Side-chain swaps in a nanobody against D-alanine--poly(phosphoribitol) ligase subunit 2

The target is D-alanine--poly(phosphoribitol) ligase subunit 2 from Eubacteriales.

Target sequence: MNELLEILHEINPATEFKGRTDLVDSGDLDSMSLVMLVSELNDEFDITIRVTDITPENFNSTENIMKLIHRLQSED

Starting nanobody, numbered sequentially rather than by an antibody scheme: QLQLVESGGGLVQAGGSMRLSCAASGSIESDSMGWHRQAPGKQRELVAAIYRNFEYIDDSVKGRFTISRDNTKNTVYLQMNSLKVEDTAVYYCARRTFKGSGITYWGQGTQVTVSS

A model of the two together, with the target as the first chain:
């Protein structure tokens, strides 16, 4: 979680991410920031987020982003 | 001052090819660079983007459009092949810097018109 919040702050320093459920729906994570976020998360957590994983359900909250990350880390 | 200069748009027949260029005023190595398009009566949509080793290509243009960049010229390209009438739109270059302002910067747009 701390690693995710640090990456998000580096991408969008003006946004408060904790407690939000509308990060994509609000536009705070726009298309250009999502492309950047995916690349940084893949490197940080040694995972492969696919384009099909980039959905509002997965990215609207930091909790759901962490769930996606943990799911991808555990997939065989 | 971050500036984006788009070029390469115009009129082309269906099945043809066209290359758009977007020149930036500074280094793009730490940037997410992308192309969006807005067709008449539609919302602006992401077509392609590149950041570090990650490339996004929208399904509607996959296999036809290719995004690339030249870091020595601080320029990103959109190669458009097998153009269709439905590709007609204003194409916008966009830029966002990692550890930057947190703002996405937009070019002025270049018109691409595909005639049948």
């Amino acid at each position: 979680m701390n690693e995710l919040l640090e990456i998000l702050h580096e991408i969008n320093p003006a946004t408060e991410f904790k407690g939000r459920t509308d990060l994509v729906d609000s536009g705070d994570l726009d298309s250009m920031s999502l492309v950047m976020l995916v690349s940084e998360l893949n490197d940080e957590f040694d995972i492969t987020i696919r384009v099909t994983d980039i959905t509002p359900e997965n990215f609207n909250s930091t909790e759901n982003i962490m769930k996606l990350i943990h799911r991808l880390q555990s997939e065989d | 001052q971050l500036q984006l200069v788009e070029s390469g748009g115009g009129l082309v027949q269906a099945g043809g090819s066209m290359r758009l260029s977007c020149a930036a005023s500074g280094s793009i190595e730490s940037d997410s660079m992308g192309w969006h398009r807005q067709a008449p009566g539609k919302q602006r949509e992401l077509v392609a983007a590149i950041y570090r080793n990650f490339e996004y290509i929208d399904d509607s243009v996959k296999g036809r459009f290719t995004i690339s960049r030249d870091n020595t010229k601080n320029t990103v390209y959109l190669q458009m092949n097998s153009l269709k009438v439905e590709d007609t739109a204003v194409y916008y270059c966009a830029r966002r810097t990692f550890k930057g302002s947190g703002i996405t910067y937009w070019g002025q747009g270049t018109q691409v018109t595909v005639s049948s």

All structures and outcomes here are a model's predictions, plausible but unverified by measurement.

Step 1 is p.Arg52Ser in CDR2, where the binder's arginine forms salt bridges with target Glu40 and Asp43. The resulting binder is predicted to hold the target about as tightly as the starting design. Ser52 only grazes target Ser39, so the lost bridges seem to be worth little, perhaps because water competes for the charges. The starting sequence remains the working design.

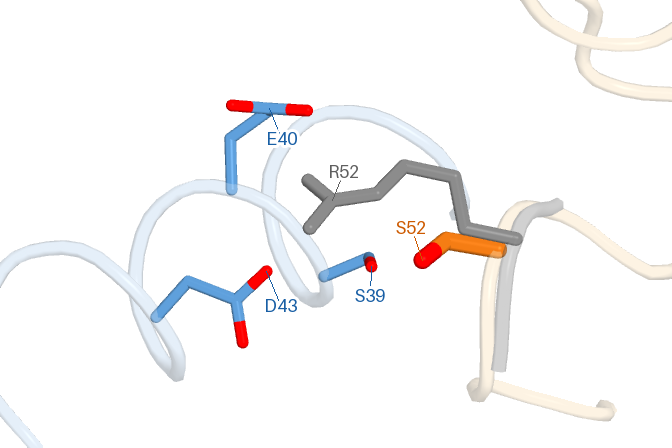
The p.Arg52Ser swap, with the old side chain in gray, the new one in orange, and target Ser39, Glu40 and Asp43 in blue. Throughout, dashed lines are the polar contacts of just the one model drawn; a bond that most other predictions lack is treated as absent in the text.

Step 2 is p.Ser32Tyr/p.Tyr51Thr. Binder Ser32, in CDR1, hydrogen-bonds to the backbone of target Met32 and touches target Met36. Binder Tyr51, in CDR2, lies against target Met36, Ser39 and Glu40, hydrogen-bonding to the glutamate. Computed for the pair: essentially unaltered binding, and neither swap is kept. Tyr32 covers target Met32, Val35 and Met36, while Thr51 and binder Asn53 hydrogen-bond to target Ser39. Binder His36 and Ala94 lose touch with target Met32, so gains and losses may cancel.

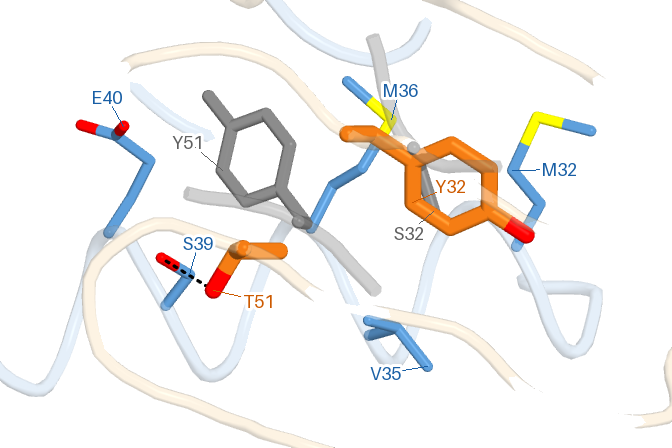
The p.Ser32Tyr/p.Tyr51Thr swaps beside target Met32, Val35, Met36, Ser39 and Glu40.

Step 3 is p.Phe98Trp in CDR3, where the phenylalanine rests on target Glu10, Ile11, Met36 and Glu40. The variant is predicted to be affinity-preserving and is not carried forward. Trp98 keeps those neighbors and reaches target Ile7, while binder Lys99 loses its salt bridge to target Glu10. The site appears to have room for a larger ring without rewarding it.

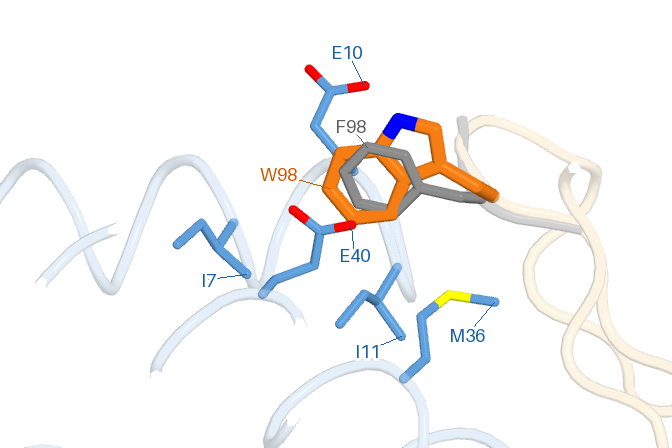
The p.Phe98Trp swap among target Ile7, Glu10, Ile11, Met36 and Glu40.

Step 4 is p.Gly102Val, at a CDR3 glycine that only brushes target Ile11, Asn12 and Pro13. By the model's reckoning, the variant is a weaker binder than the working design, and glycine stays. Val102 meets target Pro13, but binder Thr104 loses its hold on target Asp30 and Met32, and binder Lys99 loses its salt bridge. A side chain here probably disturbs how the loop settles.

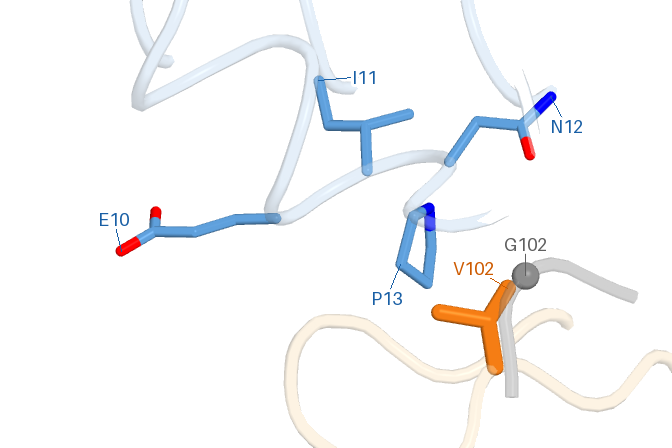
The p.Gly102Val swap near target Glu10, Ile11, Asn12 and Pro13.

Step 5 is p.Arg96Tyr in CDR3. The arginine hydrogen-bonds to the backbone of target Ile11, pairs with target Asp30 and lies along target Met32, Ser33 and Met36. The resulting binder is modelled as about as tight as the working design, which stands. Tyr96 retains the backbone bond and the packing, and also leans on target Ile11. The salt bridge therefore looks replaceable.

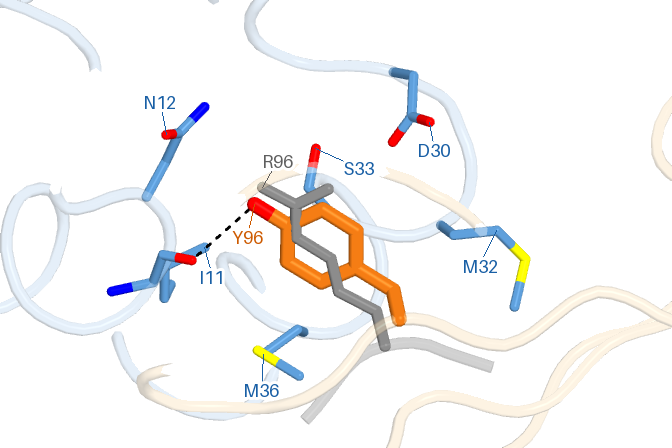
The p.Arg96Tyr swap with target Ile11, Asn12, Asp30, Met32, Ser33 and Met36.

Step 6 is p.Ala94Met, at the base of CDR3, where the alanine touches target Met32. Computed for this swap: far weaker binding, so it is dropped. The model cannot place the variant reliably, leaving no new contacts to read. A long side chain plausibly takes up space that the target's methionine needs.

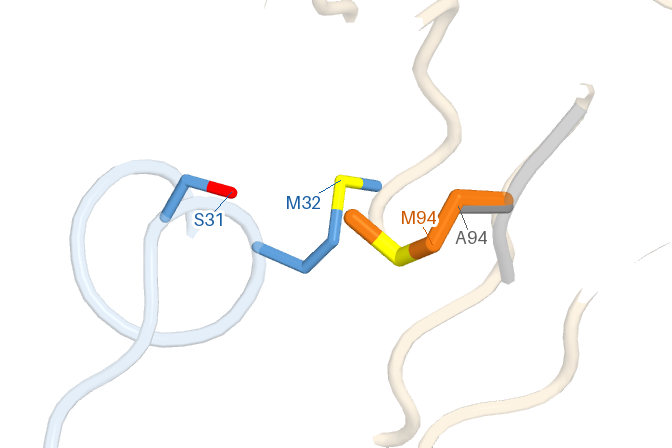
The p.Ala94Met variant laid onto the earlier design's pose, with target Ser31 and Met32.

Step 7 is p.Gly34Met, at a CDR1 glycine in faint contact with target Met32. The variant is predicted to be strongly affinity-lowering and is discarded. Again no trustworthy arrangement of the complex emerges. The absence of a side chain at binder position 34 may be what leaves a hollow for target Met32.

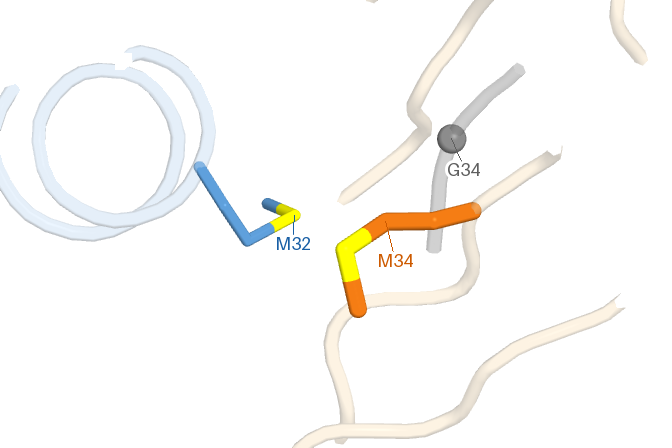
The p.Gly34Met swap next to target Met32.

Step 8 is p.Ser32Ile, replacing the serine that bonds to the backbone of target Met32 and touches target Met36. By the model's reckoning, the variant is about as good a binder as the working design, and it is not adopted. Ile32 trades the hydrogen bond for nonpolar contact with target Met32, Val35 and Met36. Binder Arg96 meanwhile loses some packing and its bond to target Ile11, which may offset any gain.

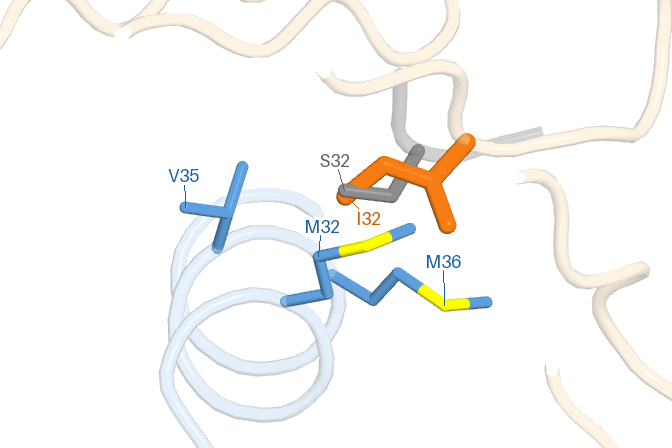
The p.Ser32Ile swap facing target Met32, Val35 and Met36.

Step 9 is p.Ala49Glu in CDR2, where the alanine sits against target Val35. The resulting binder is predicted to be far looser than the working design, and alanine stays. With no dependable model of the complex, the reason is a guess: a larger, charged group would be costly to bury against valine, especially on an already acidic target.

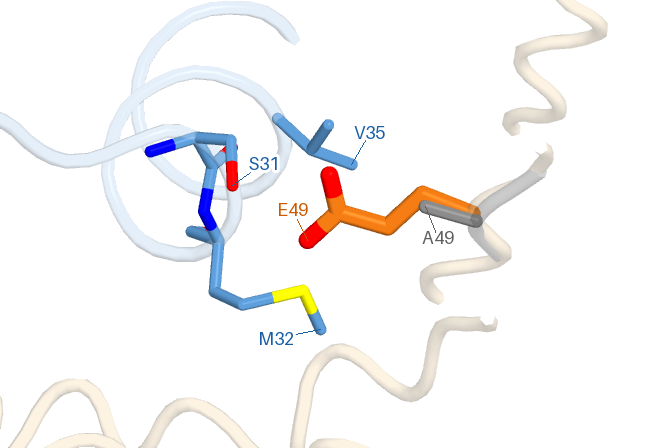
The p.Ala49Glu variant laid onto the earlier design's pose, with target Ser31, Met32 and Val35.

Step 10 is p.Ser32Ala/p.Tyr56Leu. The serine contacts target Met32 and Met36, and the CDR2 tyrosine rests on target Val51. Computed for the pair: tighter binding, and both swaps enter the working design. Ala32 gives up the backbone hydrogen bond but still touches target Met36, and Leu56 settles against target Ser31 and Val35. Leucine may fit this helix face better than tyrosine does, though neither swap is tested alone and the credit cannot be divided.

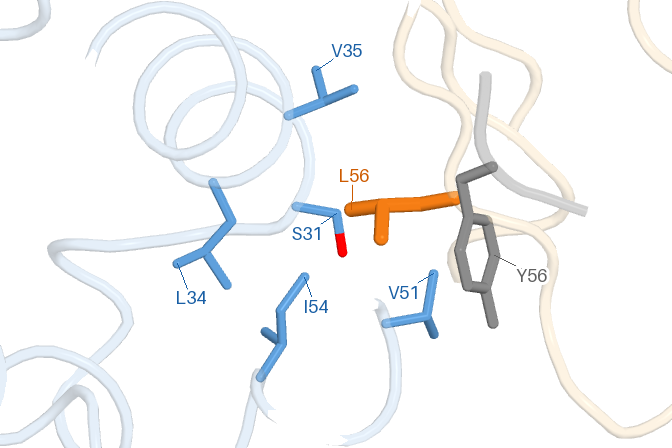
The p.Tyr56Leu swap with target Ser31, Leu34, Val35, Val51 and Ile54.

Step 11 is p.Phe54Tyr/p.Phe98Tyr. Binder Phe54, in CDR2, now occupies a nonpolar patch of target Val35, Val38, Val51 and Ile54, and binder Phe98 touches target Glu10, Ile11, Met36 and Glu40. The variant is predicted to be affinity-lowering and is set aside. Tyr98 keeps the same neighbors, whereas Tyr54 leaves target Val51 and Ile54 and meets target Ser39. A hydroxyl may be unwelcome in that greasy patch, but either swap could be responsible.

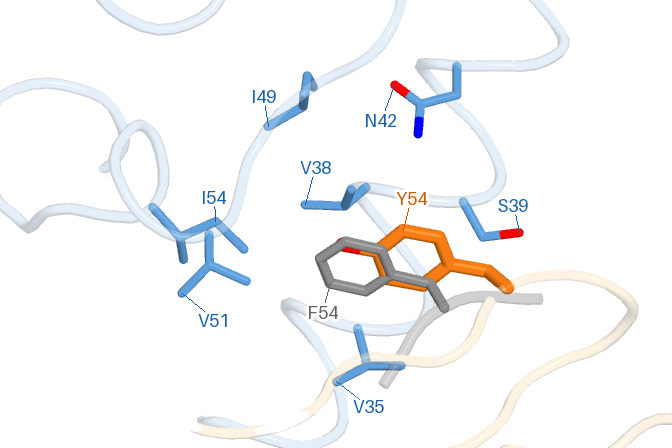
The p.Phe54Tyr swap among target Val35, Val38, Ser39, Val51 and Ile54.

Step 12 is p.Arg96Lys. At this point the arginine pairs with target Asp30, hydrogen-bonds to target Ser33 and the Ile11 backbone, and touches target Met32 and Met36. By the model's reckoning, the variant is a stronger binder, and it becomes the working design. Lys96 runs along target Ile11, Met32, Ser33 and Met36 and hydrogen-bonds to target Asn12, with no salt bridge. Its slim chain and compact polar tip probably suit this groove better than the broad ends of arginine or tyrosine.

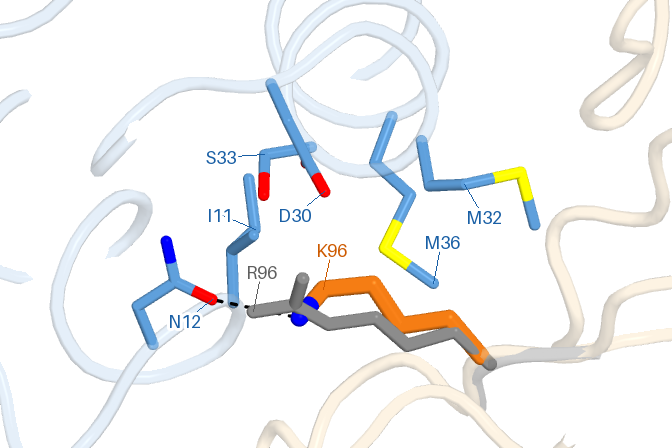
The p.Arg96Lys swap with target Ile11, Asn12, Asp30, Met32, Ser33 and Met36.

Step 13 is p.Arg95Tyr, at a CDR3 residue that scarcely reaches target Met32. The resulting binder is predicted to be tighter than the working design, and the swap is kept. Tyr95 is just as marginal to the interface, and binder Ala94 loses its contact with target Met32. The contacts do not explain the gain, though an effect on the shape of CDR3 is possible.

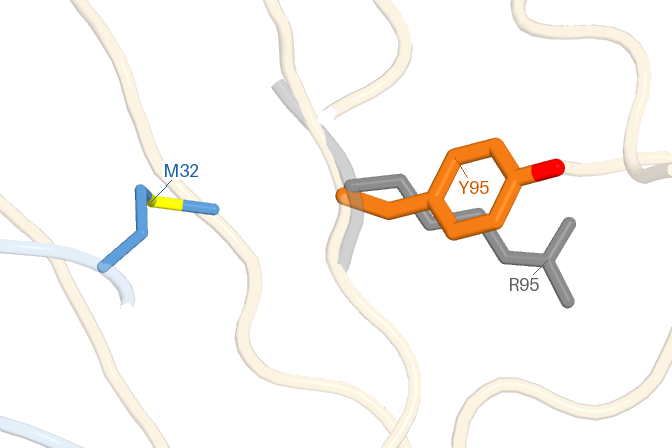
The p.Arg95Tyr swap and target Met32.

Step 14 is p.Tyr51Phe. The tyrosine lies across target Val35, Met36, Ser39 and Glu40 and hydrogen-bonds to the glutamate. Computed for this swap: weaker binding, so tyrosine stays. Phe51 loses target Glu40 while keeping its other neighbors, and the salt bridges from binder Arg52 to target Asp43 and from binder Lys99 to target Glu10 disappear. A polar anchor on this helix seems useful, which fits step 2, where threonine supplies one to target Ser39.

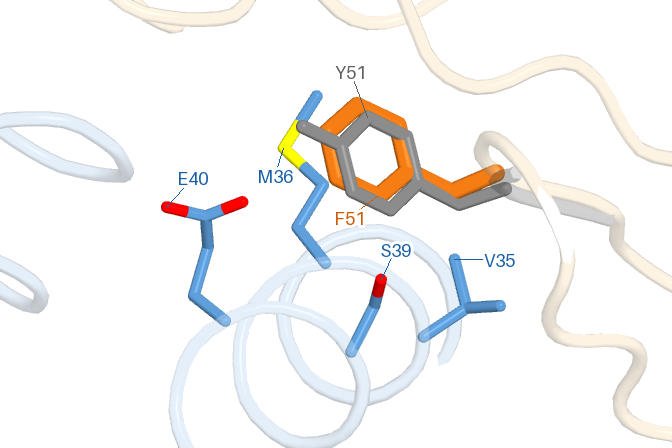
The p.Tyr51Phe swap against target Val35, Met36, Ser39 and Glu40.

Step 15 is p.Phe98Tyr/p.Lys99Gly. The phenylalanine touches target Glu10, Ile11, Met36 and Glu40, and the lysine holds target Glu10 through packing, a salt bridge and a hydrogen bond between backbones. The variant is predicted to be affinity-lowering and is not retained. Tyr98 has the same partners as before, while Gly99 keeps only the backbone bond. Lost packing or a floppier loop could account for this, but p.Phe98Tyr is also present in step 11 and may carry its own cost.

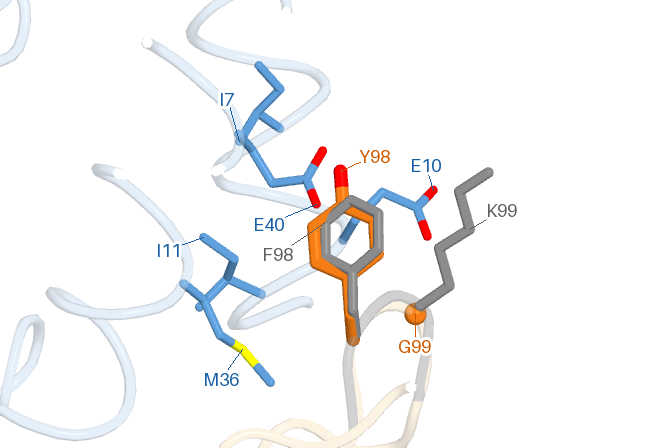
The p.Phe98Tyr/p.Lys99Gly swaps with target Ile7, Glu10, Ile11, Met36 and Glu40.

Step 16 is p.Ala49Val/p.Tyr51Phe, changing the alanine that touches target Val35 and the tyrosine that bonds to target Glu40. By the model's reckoning, the variant is a far weaker binder than the working design, and both swaps are dropped. Val49 contacts target Ser31, Met32 and Val35, and Phe51 again loses the glutamate. The fall exceeds that for p.Tyr51Phe alone, suggesting that valine's extra contacts amount to crowding.

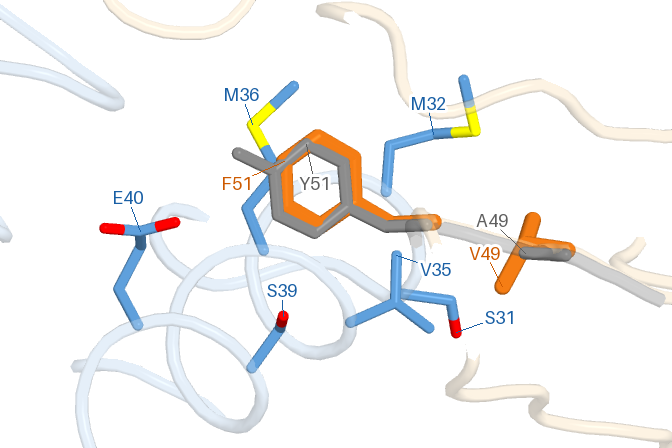
The p.Ala49Val/p.Tyr51Phe swaps along target Ser31, Met32, Val35, Met36, Ser39 and Glu40.

Step 17 is p.Gly102Tyr, at the glycine that skims target Ile11, Asn12 and Pro13. The resulting binder is predicted to be far looser than the working design, and glycine stays. Tyr102 rests on target Asn12 and hydrogen-bonds to target Ser33 and the backbones of target Gly27 and Asp28. Binder Lys96, however, shifts from target Ile11 and Asn12 toward target Asp30. As with valine, the added side chain seems to cost more in rearranged CDR3 contacts than it earns.

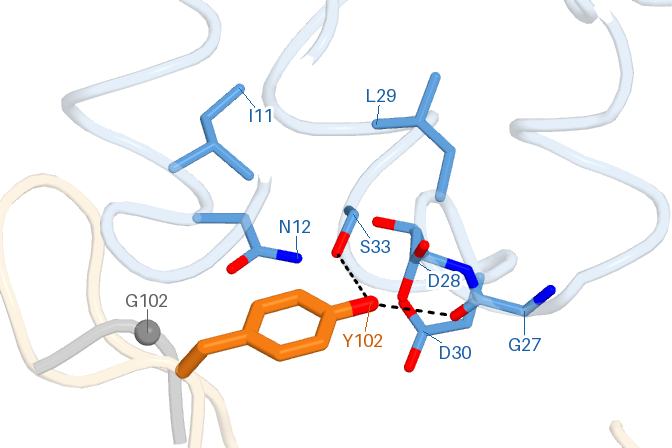
The p.Gly102Tyr swap near target Ile11, Asn12, Gly27, Asp28, Asp30 and Ser33.

The best design overall is p.Ser32Ala/p.Tyr56Leu/p.Arg95Tyr/p.Arg96Lys. It is predicted to bind far better than the starting nanobody, and its interface is modelled with confidence.

Final sequence: QLQLVESGGGLVQAGGSMRLSCAASGSIESDAMGWHRQAPGKQRELVAAIYRNFELIDDSVKGRFTISRDNTKNTVYLQMNSLKVEDTAVYYCAYKTFKGSGITYWGQGTQVTVSS

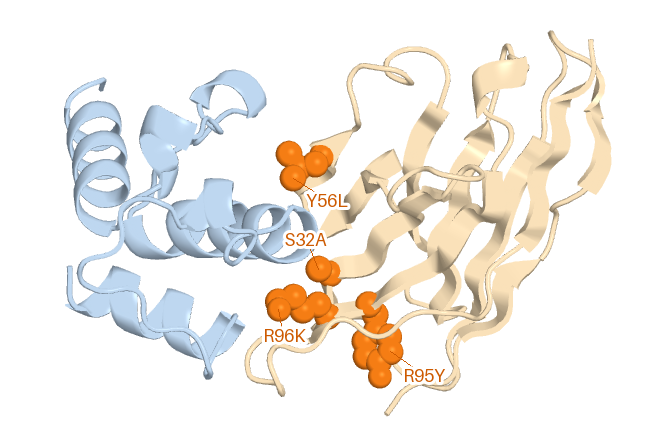
The whole final complex, with the target in pale blue, the binder in pale orange and the side chains that differ from the start as orange spheres.

The predictions favor a binder that wraps the target helix running from Ser31 to Asp43 and leaves room for its Met32 and Val35. That means keeping binder Gly34, Ala49 and Ala94 small, with framework His36 and Leu46 meeting target Met32 and Ser31, respectively. Nonpolar binder Phe54 and Leu56 cover the patch around target Val35 and Val51. The leucine is favored together with alanine at binder position 32, a site that also tolerates larger residues. At binder position 51, tyrosine supplies both a ring for packing and a hydroxyl for target Glu40.

In the binder's CDR3, the predictions favor a slender lysine at 96 reaching target Asn12, phenylalanine or tryptophan at 98, and glycine at 102. They also favor tyrosine at 95, for unclear reasons, and probably lysine at 99 against target Glu10. They disfavor bulk at binder positions 34, 49, 94 and 102, an acid at 49, and removal of the hydroxyl at 51, with a less certain warning against tyrosine at 54 or 98. Salt bridges from binder positions 52 and 96 appear dispensable, and predicted affinity seems to depend more on a close, uncrowded fit than on added contacts.